Sequence changes in a designed minibinder against a RES domain-containing protein

The target was a RES domain-containing protein from Actinomycetes, of which the chain shown may be a single domain: MTEYLPPPDPSRFPRLDDDHLRELGTGVSVGRIYFAGGRYPAPWDDFRWFGPTKSRFDHHLPPAGMHDDRAIMYLGAGLRDSRGRTMSVLETALVECFRDTGTVDARTDLPHLVLFTPVRPLRLLDLADSEWVTAAGGNAAISSGRRDISRQWATAIHAHYTGHHAVDGLIYTTSNKPANRSIALWERAVDALPARPAFNEPLDHLALRPAVETFAHRIGLSLIT

The starting binder was a minibinder of 63 residues: MARLPLDRDDDDYDYYLEAYRDDDGSSRLLLYYYDDDDDDDDDYVEIYEFYPDGTVTIRREPL

Modelled complex:
């Protein structure tokens, strides 16, 4: 049985208040895996202006193509969980990057883990831990259901909340890892990226190896180093 | 349920990473190792410090 998420109806979107938002302060470590090599190498701070792709929260307007006003970066959030432990950005990044391929390939196209802290607080619409989704007429399938419907929600949210009420992106439950949080960070937050990251190394870096091996095994993925 | 396919004890540790850049141009990578059995005696953090001159130091501290 599949729970349906209805398409967004912006006339039902509530006026934003602070209880709908998650603020990520400048002390919160965030990160992602990106490909520094191969045919189309990217810098660590590259927002994706091409879309929409198959990614769940791409807010680009169809049809797929280059945009000059819509870009996205997906990140894992290093927030503390209910036990006071930091959520695993690396686990989030591995799931987001490699789940669909079945293999953590640490060689091809030179995947890198980048970790950084924002240079200003991020204002994120909280799809995981706030009442906003229900108030707007949605449900939990926004983070777990059909991706094409979730993308319609992302586009509608971006278009609806502008000006003084604009948000920097979305924070949501990481697919298949409910204790983790993922961020869909929008072009509105390009100024929040530091000039230099705190960590930016190949995914097969020796410091990362025990964690990458453990997470790949735990999530049922093969590992190529 | 039987533990397969291998004898590795990935259930023994959870791993968490965070990293920070300091004002002097150095940076720190913190790797938290939490034992899954809730025995806090085995928890530790491994701290890499990367200095602008290219040196790297590594230390471990109990949590």
């Amino acid at each position: 049985m599949t729970e349906y998420l209805p398409p967004p109806d912006p006339s039902r979107f509530p006026r934003l208040d602070d209880d709908h938002l998650r603020e990520l302060g400048t002390g919160v470590s965030v990160g992602r895996i990106y490909f520094a090599g191969g045919r189309y190498p990217a810098p660590w701070d590259d927002f994706r202006w091409f879309g929409p792709t198959k990614s769940r929260f791409d807010h680009h307007l169809p049809p797929a193509g280059m945009h000059d006003d819509r870009a996205i970066m997906y990140l894992g959030a290093g927030l503390r969980d209910s036990r006071g432990r930091t959520m695993s950005v690396l686990e989030t990044a591995l799931v987001e990057c490699f789940r669909d391929t079945g293999t953590v390939d640490a060689r091809t196209d030179l995947p890198h883990l980048v970790l950084f802290t924002p240079v200003r607080p991020l204002r994120l619409l909280d799809l995981a831990d706030s009442e906003w989704v229900t108030a707007a007429g949605g449900n939990a399938a926004i983070s777990s259901g059909r991706r094409d419907i979730s993308r319609q929600w992302a586009t509608a949210i971006h278009a609806h909340y502008t000006g003084h009420h604009a948000v920097d992106g979305l924070i949501y439950t990481t697919s298949n890892k409910p204790a983790n949080r993922s961020i869909a960070l929008w072009e509105r937050a390009v100024d929040a990226l530091p000039a230099r990251p705190a960590f930016n190394e190949p995914l097969d870096h020796l410091a990362l190896r025990p964690a990458v091996e453990t997470f790949a095994h735990r999530i049922g993925l093969s590992l190529i180093t | 349920m039987a533990r397969l396919p291998l004898d590795r004890d990935d259930d023994d540790y959870d791993y968490y990473l965070e990293a920070y850049r300091d004002d002097d141009g150095s940076s720190r990578l913190l790797l938290y190792y939490y034992d899954d059995d809730d025995d806090d005696d085995d928890d530790y953090v491994e701290i890499y410090e990367f200095y602008p001159d290219g040196t790297v130091t590594i230390r471990r501290e109990p949590l």

Every structure and outcome described here was computed, with binding effects predicted from scored, model-built interfaces, and nothing was measured. Residues are numbered sequentially along each chain.

The site on the target combined greasy and charged surface. Leu90, Ala207, Pro210, Ala211, Thr214 and Phe215 lay on helices, Leu115, Ala198 and Phe199 on strands, and Arg85, Thr86 and Ser88 in a loop, while Arg80, Arg196 and Arg218 added positive charge. The binder met this surface mainly with three strands. On the first, Tyr15 lay against Pro210, Ala211, Thr214 and Phe215, and Asp14 formed a salt bridge with Arg218. Leu29 on the second strand and Phe50 on the third both rested on Phe199.

The first round placed valine in place of the binder's Arg8. The predicted grip on the target was thereby kept much as it was, and the starting design remained the current lead. Arg8 sat in a loop with no steady contact to the target, and Val8 made none either, so losing its charge probably cost little.

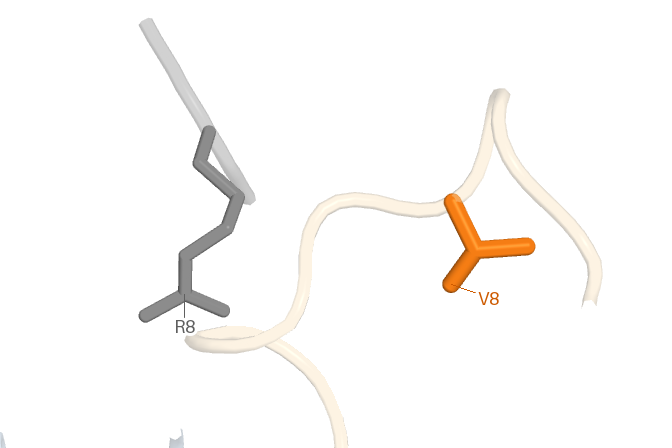
Close-up of valine in place of Arg8, with the old side chain in gray and the new one in orange; no target residue is close enough to be drawn. Dashes in these pictures mark polar contacts in a single prediction; the discussion ignores those that don't recur across predictions.

The second round put tryptophan in place of Tyr15 and phenylalanine in place of Tyr20. According to the prediction, this variant bound the target better than the current lead, and both substitutions were carried forward. Trp15 kept the contacts with the target's Pro210, Ala211, Thr214 and Phe215, although the backbone hydrogen bond from position 15 to Ser88 was gone. Phe20 still rested on Thr117, as Tyr20 had. The larger aromatic surface at position 15 may have helped, but the two changes were not separated.

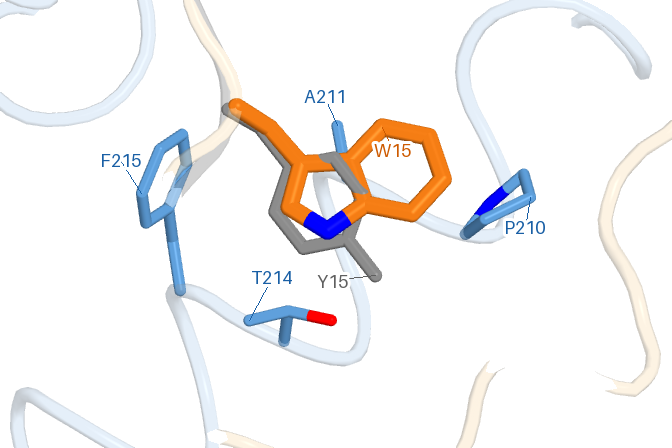
Close-up of tryptophan in place of Tyr15, with the target's Pro210, Ala211, Thr214 and Phe215.

The third round combined phenylalanine in place of Asp11, phenylalanine in place of Leu29 and isoleucine in place of Leu31. The current lead remained by far the better predicted binder. In it, the backbone of Asp11 bonded to the target's Arg218, Leu29 covered Phe199, and Leu31 only grazed Ala207. The model could not place the variant reliably, so its contacts cannot be read. The extra bulk at position 29 may have fitted poorly, though no single change can be blamed.

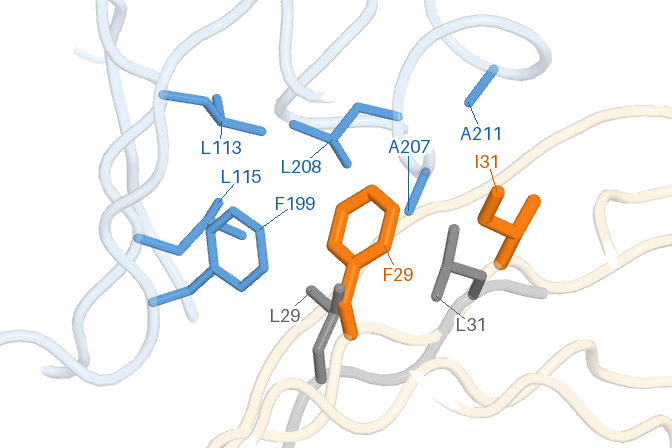
Close-up of phenylalanine in place of Leu29 and isoleucine in place of Leu31, with the target's Leu113, Leu115, Phe199, Ala207, Leu208 and Ala211.

The fourth round tested tryptophan in place of Tyr48, alone. Its predicted effect on binding, judged against the current lead, was an improvement, and Trp48 was kept. Tyr48, on the third strand, had rested on the target's Ala207 only, whereas Trp48 also reached His205 and Leu206. The larger ring system probably covered more of this surface.

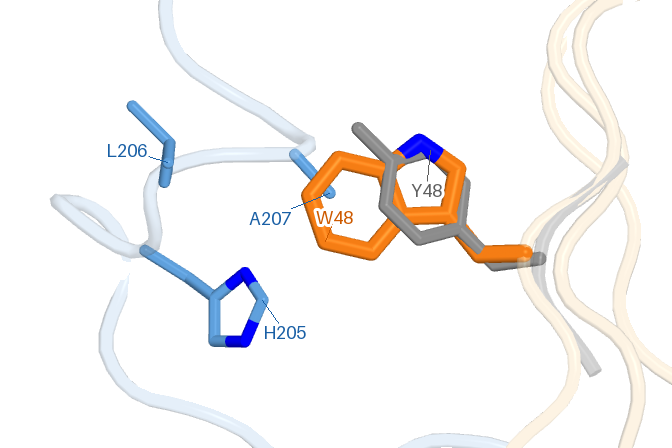
Close-up of tryptophan in place of Tyr48, with the target's His205, Leu206 and Ala207.

The fifth round brought together phenylalanine in place of Tyr16, leucine in place of Glu18 and valine in place of Asp35. The variant, modelled with the target, was seemingly a much weaker binder, and none of the three was retained. In the current lead, Tyr16 lay on the target's Thr86 and Met87, Glu18 formed a salt bridge with Arg80, and the backbone of Asp35 bonded to Arg85. No trustworthy pose emerged for the variant. Leucine cannot pair with Arg80 as an acid can, which may be part of the reason.

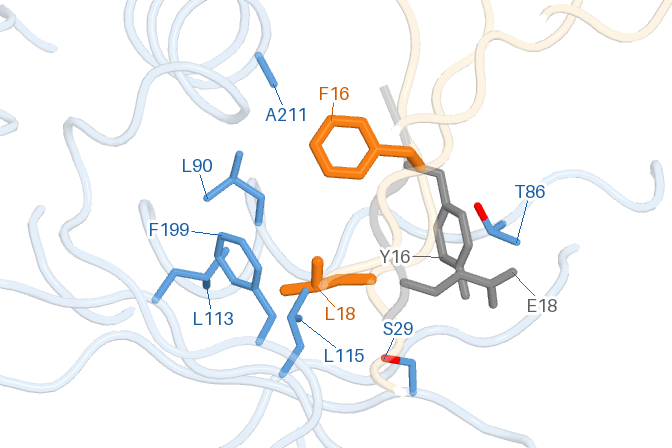
Close-up of phenylalanine in place of Tyr16 and leucine in place of Glu18, with the target's Ser29, Thr86, Leu90, Leu113, Leu115, Phe199 and Ala211.

The sixth round joined glycine in place of Asp14, valine in place of Ala19 and serine in place of Leu31. Judged against the current lead, the set conferred greatly diminished predicted binding and was dropped. Asp14 had held the salt bridge with the target's Arg218. Ala19 had bonded to Ser29 through its backbone and nestled against Leu115 and Ala198, while Leu31 made only slight contact with Ala207. The variant's placement was again uncertain. Removing the negative charge opposite Arg218 may well have hurt, but the other two changes cannot be cleared.

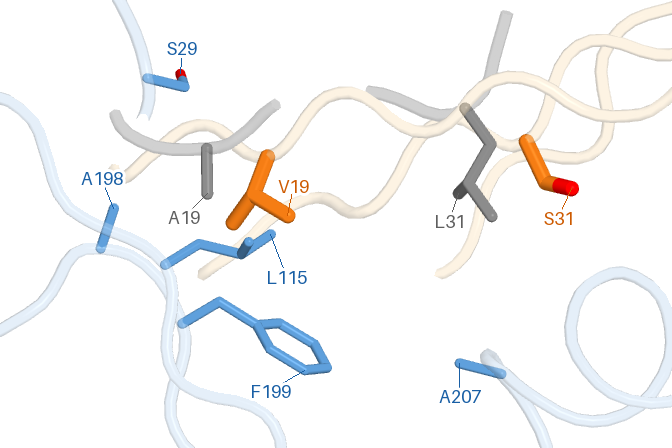
Close-up of valine in place of Ala19 and serine in place of Leu31, with the target's Ser29, Leu115, Ala198, Phe199 and Ala207.

The seventh round altered the binder by phenylalanine in place of Tyr13, arginine in place of Tyr34 and leucine in place of Asp36. Its predicted grip on the target was tightened, and all three substitutions joined the current lead. The contacts did not explain this. Position 13 exchanged a backbone hydrogen bond to Arg218 for a slight touch, Arg34 lost the contact that Tyr34 had made with Arg85, and Leu36 gave up the salt bridge of Asp36 with Arg85. The binder also shifted on the target, which makes a residue-by-residue account unsafe.

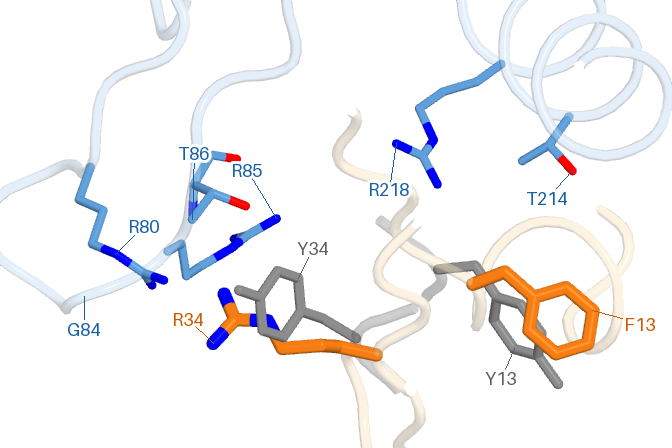
Close-up of phenylalanine in place of Tyr13 and arginine in place of Tyr34, with the target's Arg80, Gly84, Arg85, Thr86, Thr214 and Arg218.

The eighth round set tyrosine in place of Arg21 and methionine in place of Leu31. According to the prediction, this variant bound the target far worse than the current lead, which stood unchanged. Arg21 lay along the target's Arg196 and Ala198, and its side chain bonded to the backbone of Pro197, despite the like charge of Arg196 nearby. Leu31 was marginal. Without a dependable pose for the variant, the cause stayed open.

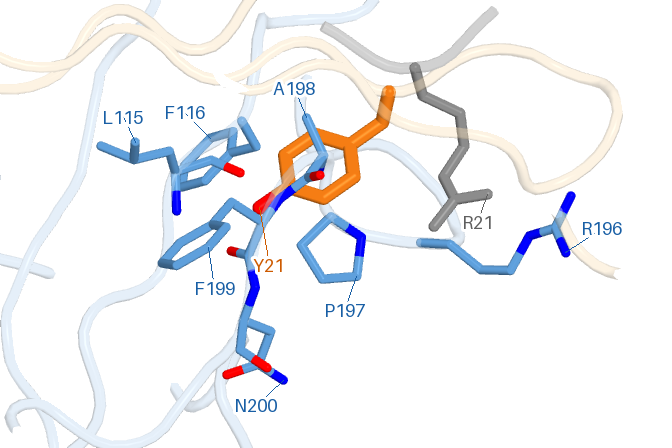
Close-up of tyrosine in place of Arg21, with the target's Leu115, Phe116, Arg196, Pro197, Ala198, Phe199 and Asn200.

The ninth round tried aspartate in place of Glu46, a shorter side chain of the same charge. The current lead remained the better predicted binder. Neither residue had a steady contact with the target, and the only recorded loss lay elsewhere, where Tyr16 no longer rested on Met87. The contacts do not show how position 46 would cause this.

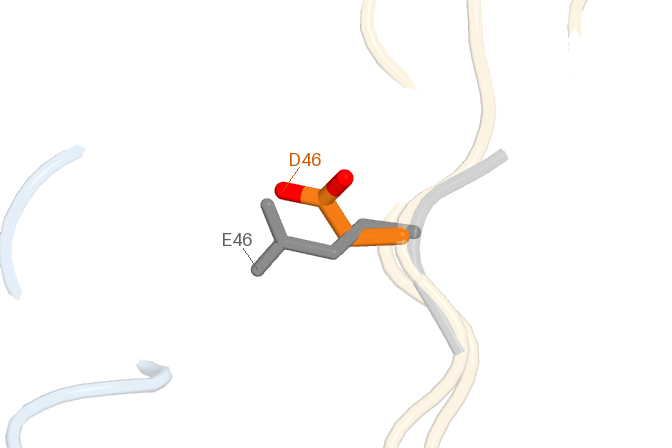
Close-up of aspartate in place of Glu46; no target residue is close enough to be drawn.

The tenth round united tyrosine in place of Trp15, serine in place of Arg21 and alanine in place of Phe50. The predicted effect on binding, judged against the current lead, was a large reduction, and Trp15, Arg21 and Phe50 all stayed. Trp15 had covered the target's Pro210, Ala211, Thr214 and Phe215, Arg21 had engaged the stretch from Arg196 to Ala198, and Phe50 had rested on Phe199. The variant had no reliable pose. All three replacements were smaller, so lost surface may have contributed, in shares that cannot be assigned.

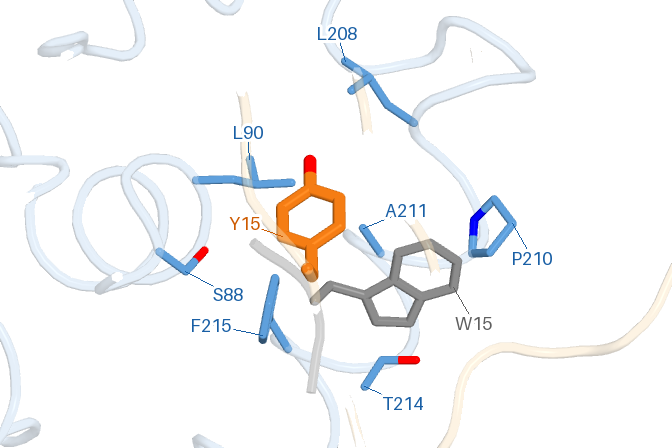
Close-up of tyrosine in place of Trp15, with the target's Ser88, Leu90, Leu208, Pro210, Ala211, Thr214 and Phe215.

The eleventh round paired glutamine in place of Arg3 with leucine in place of Arg21. The variant, modelled with the target, was seemingly little different as a binder, and the current lead was left as it was. Position 3 had no steady contact before or after. Leu21 still lay on the target's Arg196 and Ala198 but lost the side-chain bond to the backbone of Pro197. Relief from the like charge of Arg196 may have offset that loss.

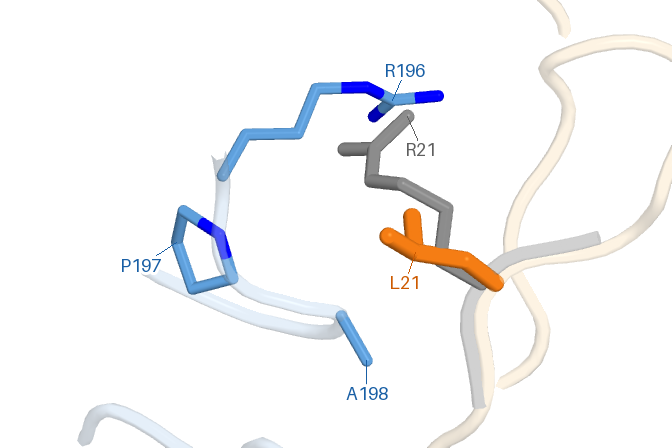
Close-up of leucine in place of Arg21, with the target's Arg196, Pro197 and Ala198.

The twelfth round examined leucine in place of Tyr16, alone. Judged against the current lead, it conferred diminished predicted binding, and Tyr16 was kept. Tyr16 had touched the target's Gly78, Thr86 and Met87, whereas Leu16 touched Thr86 and Ser88. Leucine lacks both the ring and the hydroxyl of tyrosine, but the contacts do not settle whether either loss was the cause.

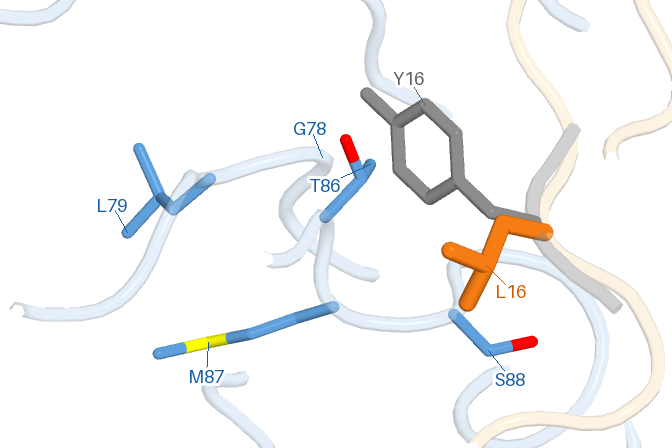
Close-up of leucine in place of Tyr16, with the target's Gly78, Leu79, Thr86, Met87 and Ser88.

The thirteenth round altered the binder by alanine in place of Tyr16, valine in place of Glu18 and lysine in place of Phe50. Its predicted grip on the target was greatly loosened, and the set was discarded. After the earlier shift, Glu18 only brushed the target's Ser29 and Leu115, while Phe50 still covered Phe199. The variant could not be placed with confidence. A charged lysine facing Phe199 is a likely contributor, though not an isolated one.

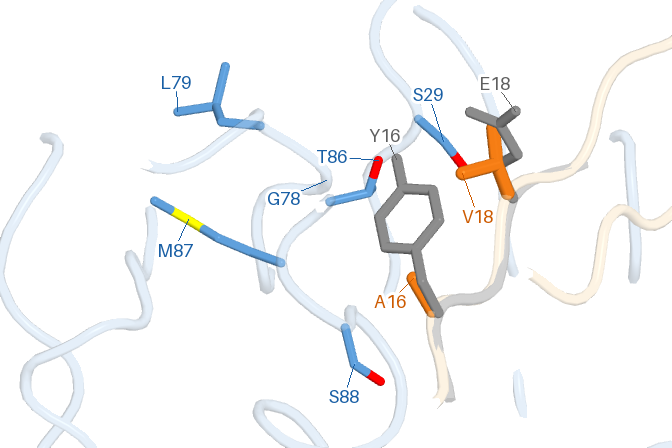
Close-up of alanine in place of Tyr16 and valine in place of Glu18, with the target's Ser29, Gly78, Leu79, Thr86, Met87 and Ser88.

The fourteenth round combined threonine in place of Asp11, serine in place of Phe13 and serine in place of Arg21. According to the prediction, the variant bound the target far worse than the current lead, which again stood. Asp11 had no steady contact at this stage, Phe13 made a slight one with Arg218, and Arg21 kept its contacts around Arg196 to Ala198. With no dependable pose to compare, the contacts do not identify the damaging change.

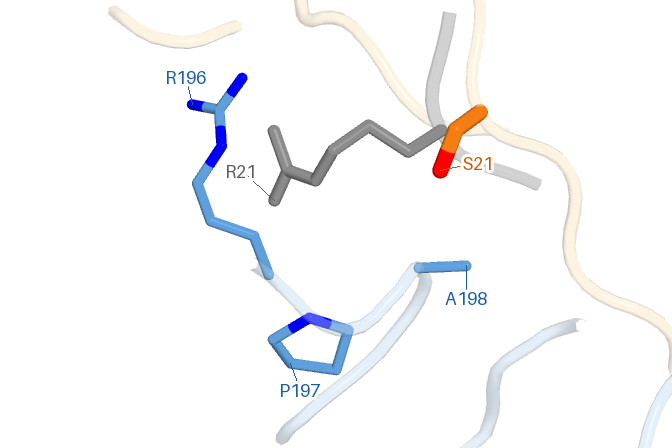
Close-up of serine in place of Arg21, with the target's Arg196, Pro197 and Ala198.

The fifteenth round placed alanine in place of Tyr16 and tyrosine in place of Arg34, the latter restoring the starting residue. The current lead was outperformed as a predicted binder, and both substitutions were adopted. Ala16 rested on the target's Thr86 and Ser88. Tyr34 lay against Arg85 and, through its side chain, bonded to both the backbone and the side chain of Thr86, where Arg34 had found no steady contact. The pose shifted too: the backbone of Asp10 bonded to Arg218, Phe13 met Thr214, and Glu18 regained its salt bridge with Arg80. Tyrosine, both aromatic and polar, seems to suit position 34, but the share due to Ala16 is unknown.

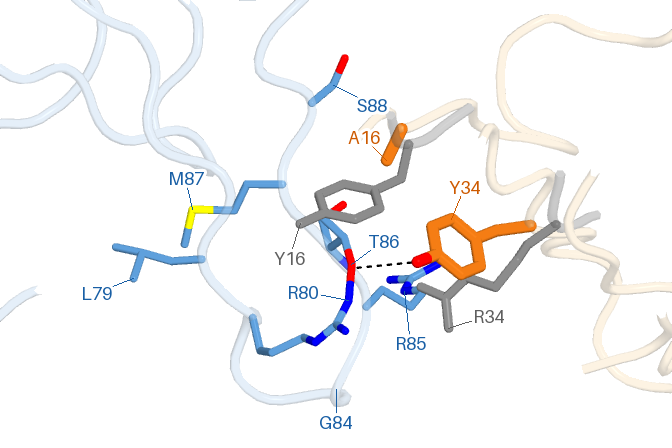
Close-up of alanine in place of Tyr16 and tyrosine in place of Arg34, with the target's Leu79, Arg80, Gly84, Arg85, Thr86, Met87 and Ser88.

The sixteenth round tested alanine in place of Asp37 and glutamate in place of Asp40. The predicted effect on binding, judged against the current lead, was close to neutral, and neither was carried forward. Both original residues sat in a loop without steady contact. Ala37 made none, and Glu40 only just reached the target's Arg85, probably too weak a touch to matter.

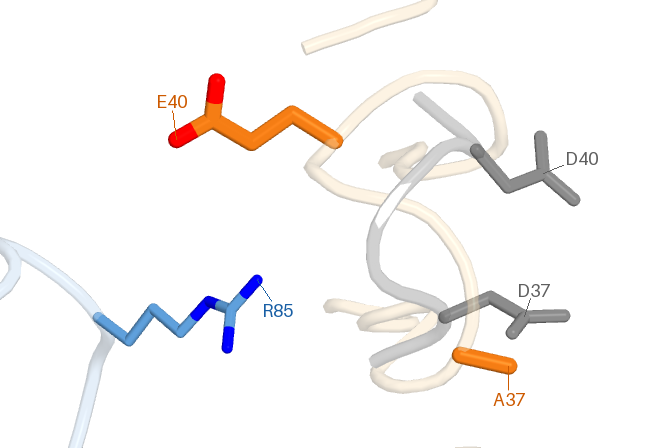
Close-up of glutamate in place of Asp40 and alanine in place of Asp37, with the target's Arg85.

The seventeenth round joined threonine in place of Glu18 and proline in place of Leu36. The variant, modelled with the target, was seemingly a much weaker binder, and the current lead kept Glu18 and Leu36. Thr18 rested on the target's Ser29 but, being uncharged, could not replace the salt bridge with Arg80, a plausible part of the loss. Pro36 kept only the slight contact with Arg85 that Leu36 had made. Elsewhere, Phe20 gained Ser29, and Arg21 and Asp35 gained hydrogen bonds to Pro197 and Arg85, while Asp10 lost its bond to Arg218, Phe13 its contact with Thr214, and Trp48 its contact with His205.

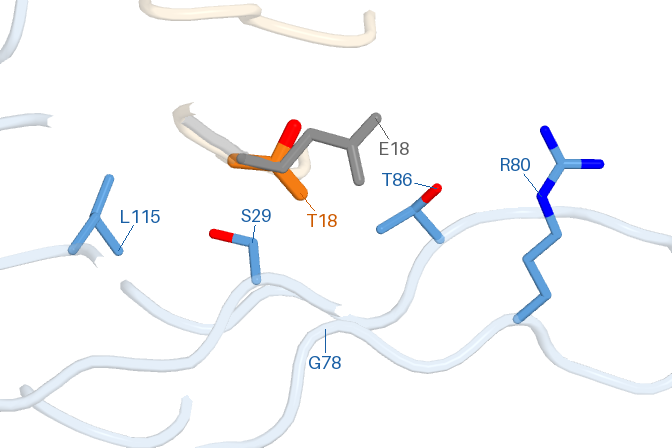
Close-up of threonine in place of Glu18, with the target's Ser29, Gly78, Arg80, Thr86 and Leu115.

The eighteenth round put serine in place of Asp11 and histidine in place of Tyr51. Judged against the current lead, the pair conferred essentially no change in predicted binding, and it was not adopted. None of the four residues had a steady contact with the target, which is consistent with the result.

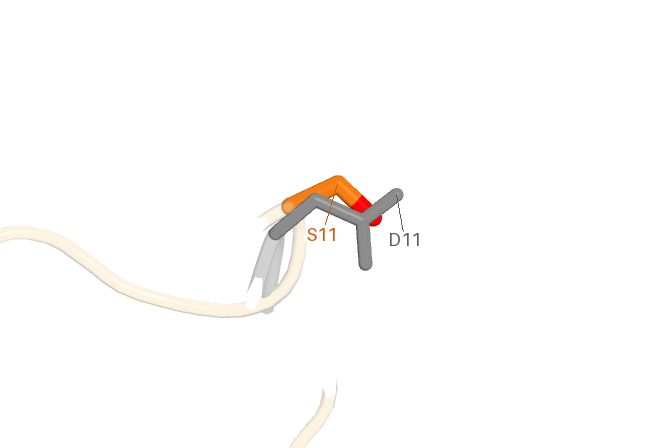
Close-up of serine in place of Asp11; no target residue is close enough to be drawn.

The best design overall was therefore the one reached in the fifteenth round, predicted to bind far better than the start. It differed from the starting binder by Phe13, Trp15, Ala16, Phe20, Leu36 and Trp48: MARLPLDRDDDDFDWALEAFRDDDGSSRLLLYYYDLDDDDDDDYVEIWEFYPDGTVTIRREPL

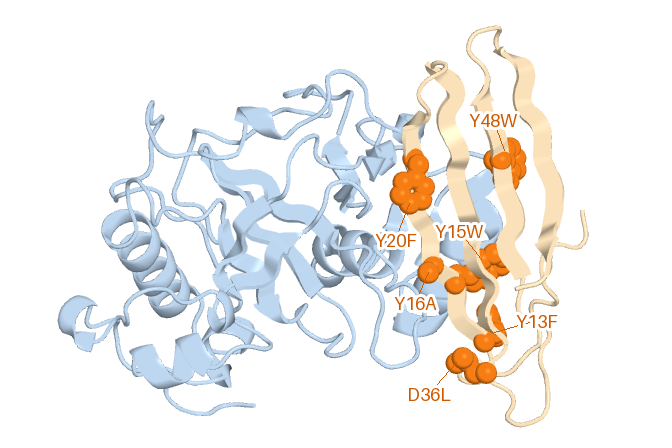
The whole final complex, with the target in pale blue, the binder in pale orange and the side chains that differ from the start as orange spheres.

Taken together, the predictions favor a binder that sets broad hydrophobic side chains against the target's greasy patches and acids against its arginines. Tryptophan at position 48, facing His205 to Ala207, has the clearest support, because it was tested alone. Tryptophan at position 15, over Pro210 to Phe215, and phenylalanine at position 50, on Phe199, are also favored, though the evidence comes from combined changes. Leu29 shares Phe199 and is best left in place, with the same caution.

Acids are favored at position 14, opposite Arg218, and at position 18, opposite Arg80. Every set that removed Glu18 was predicted to be far worse, although other residues changed each time. Tyrosine suits position 34, beside Arg85 and Thr86. Position 16 depends on its surroundings: leucine alone was unfavorable, yet alanine was accepted alongside Tyr34. Position 21 tolerated leucine, whereas tyrosine and serine appeared only in sets that did poorly.

The predictions advise against lysine or alanine at position 50, against neutral residues at position 18, and against large sets of changes across the central strands. Positions 8, 37, 40 and 51 seem freer to vary, as does position 11 for serine. Absence of contact is not a guarantee of freedom, however, since even the small change at Glu46 was predicted to weaken binding.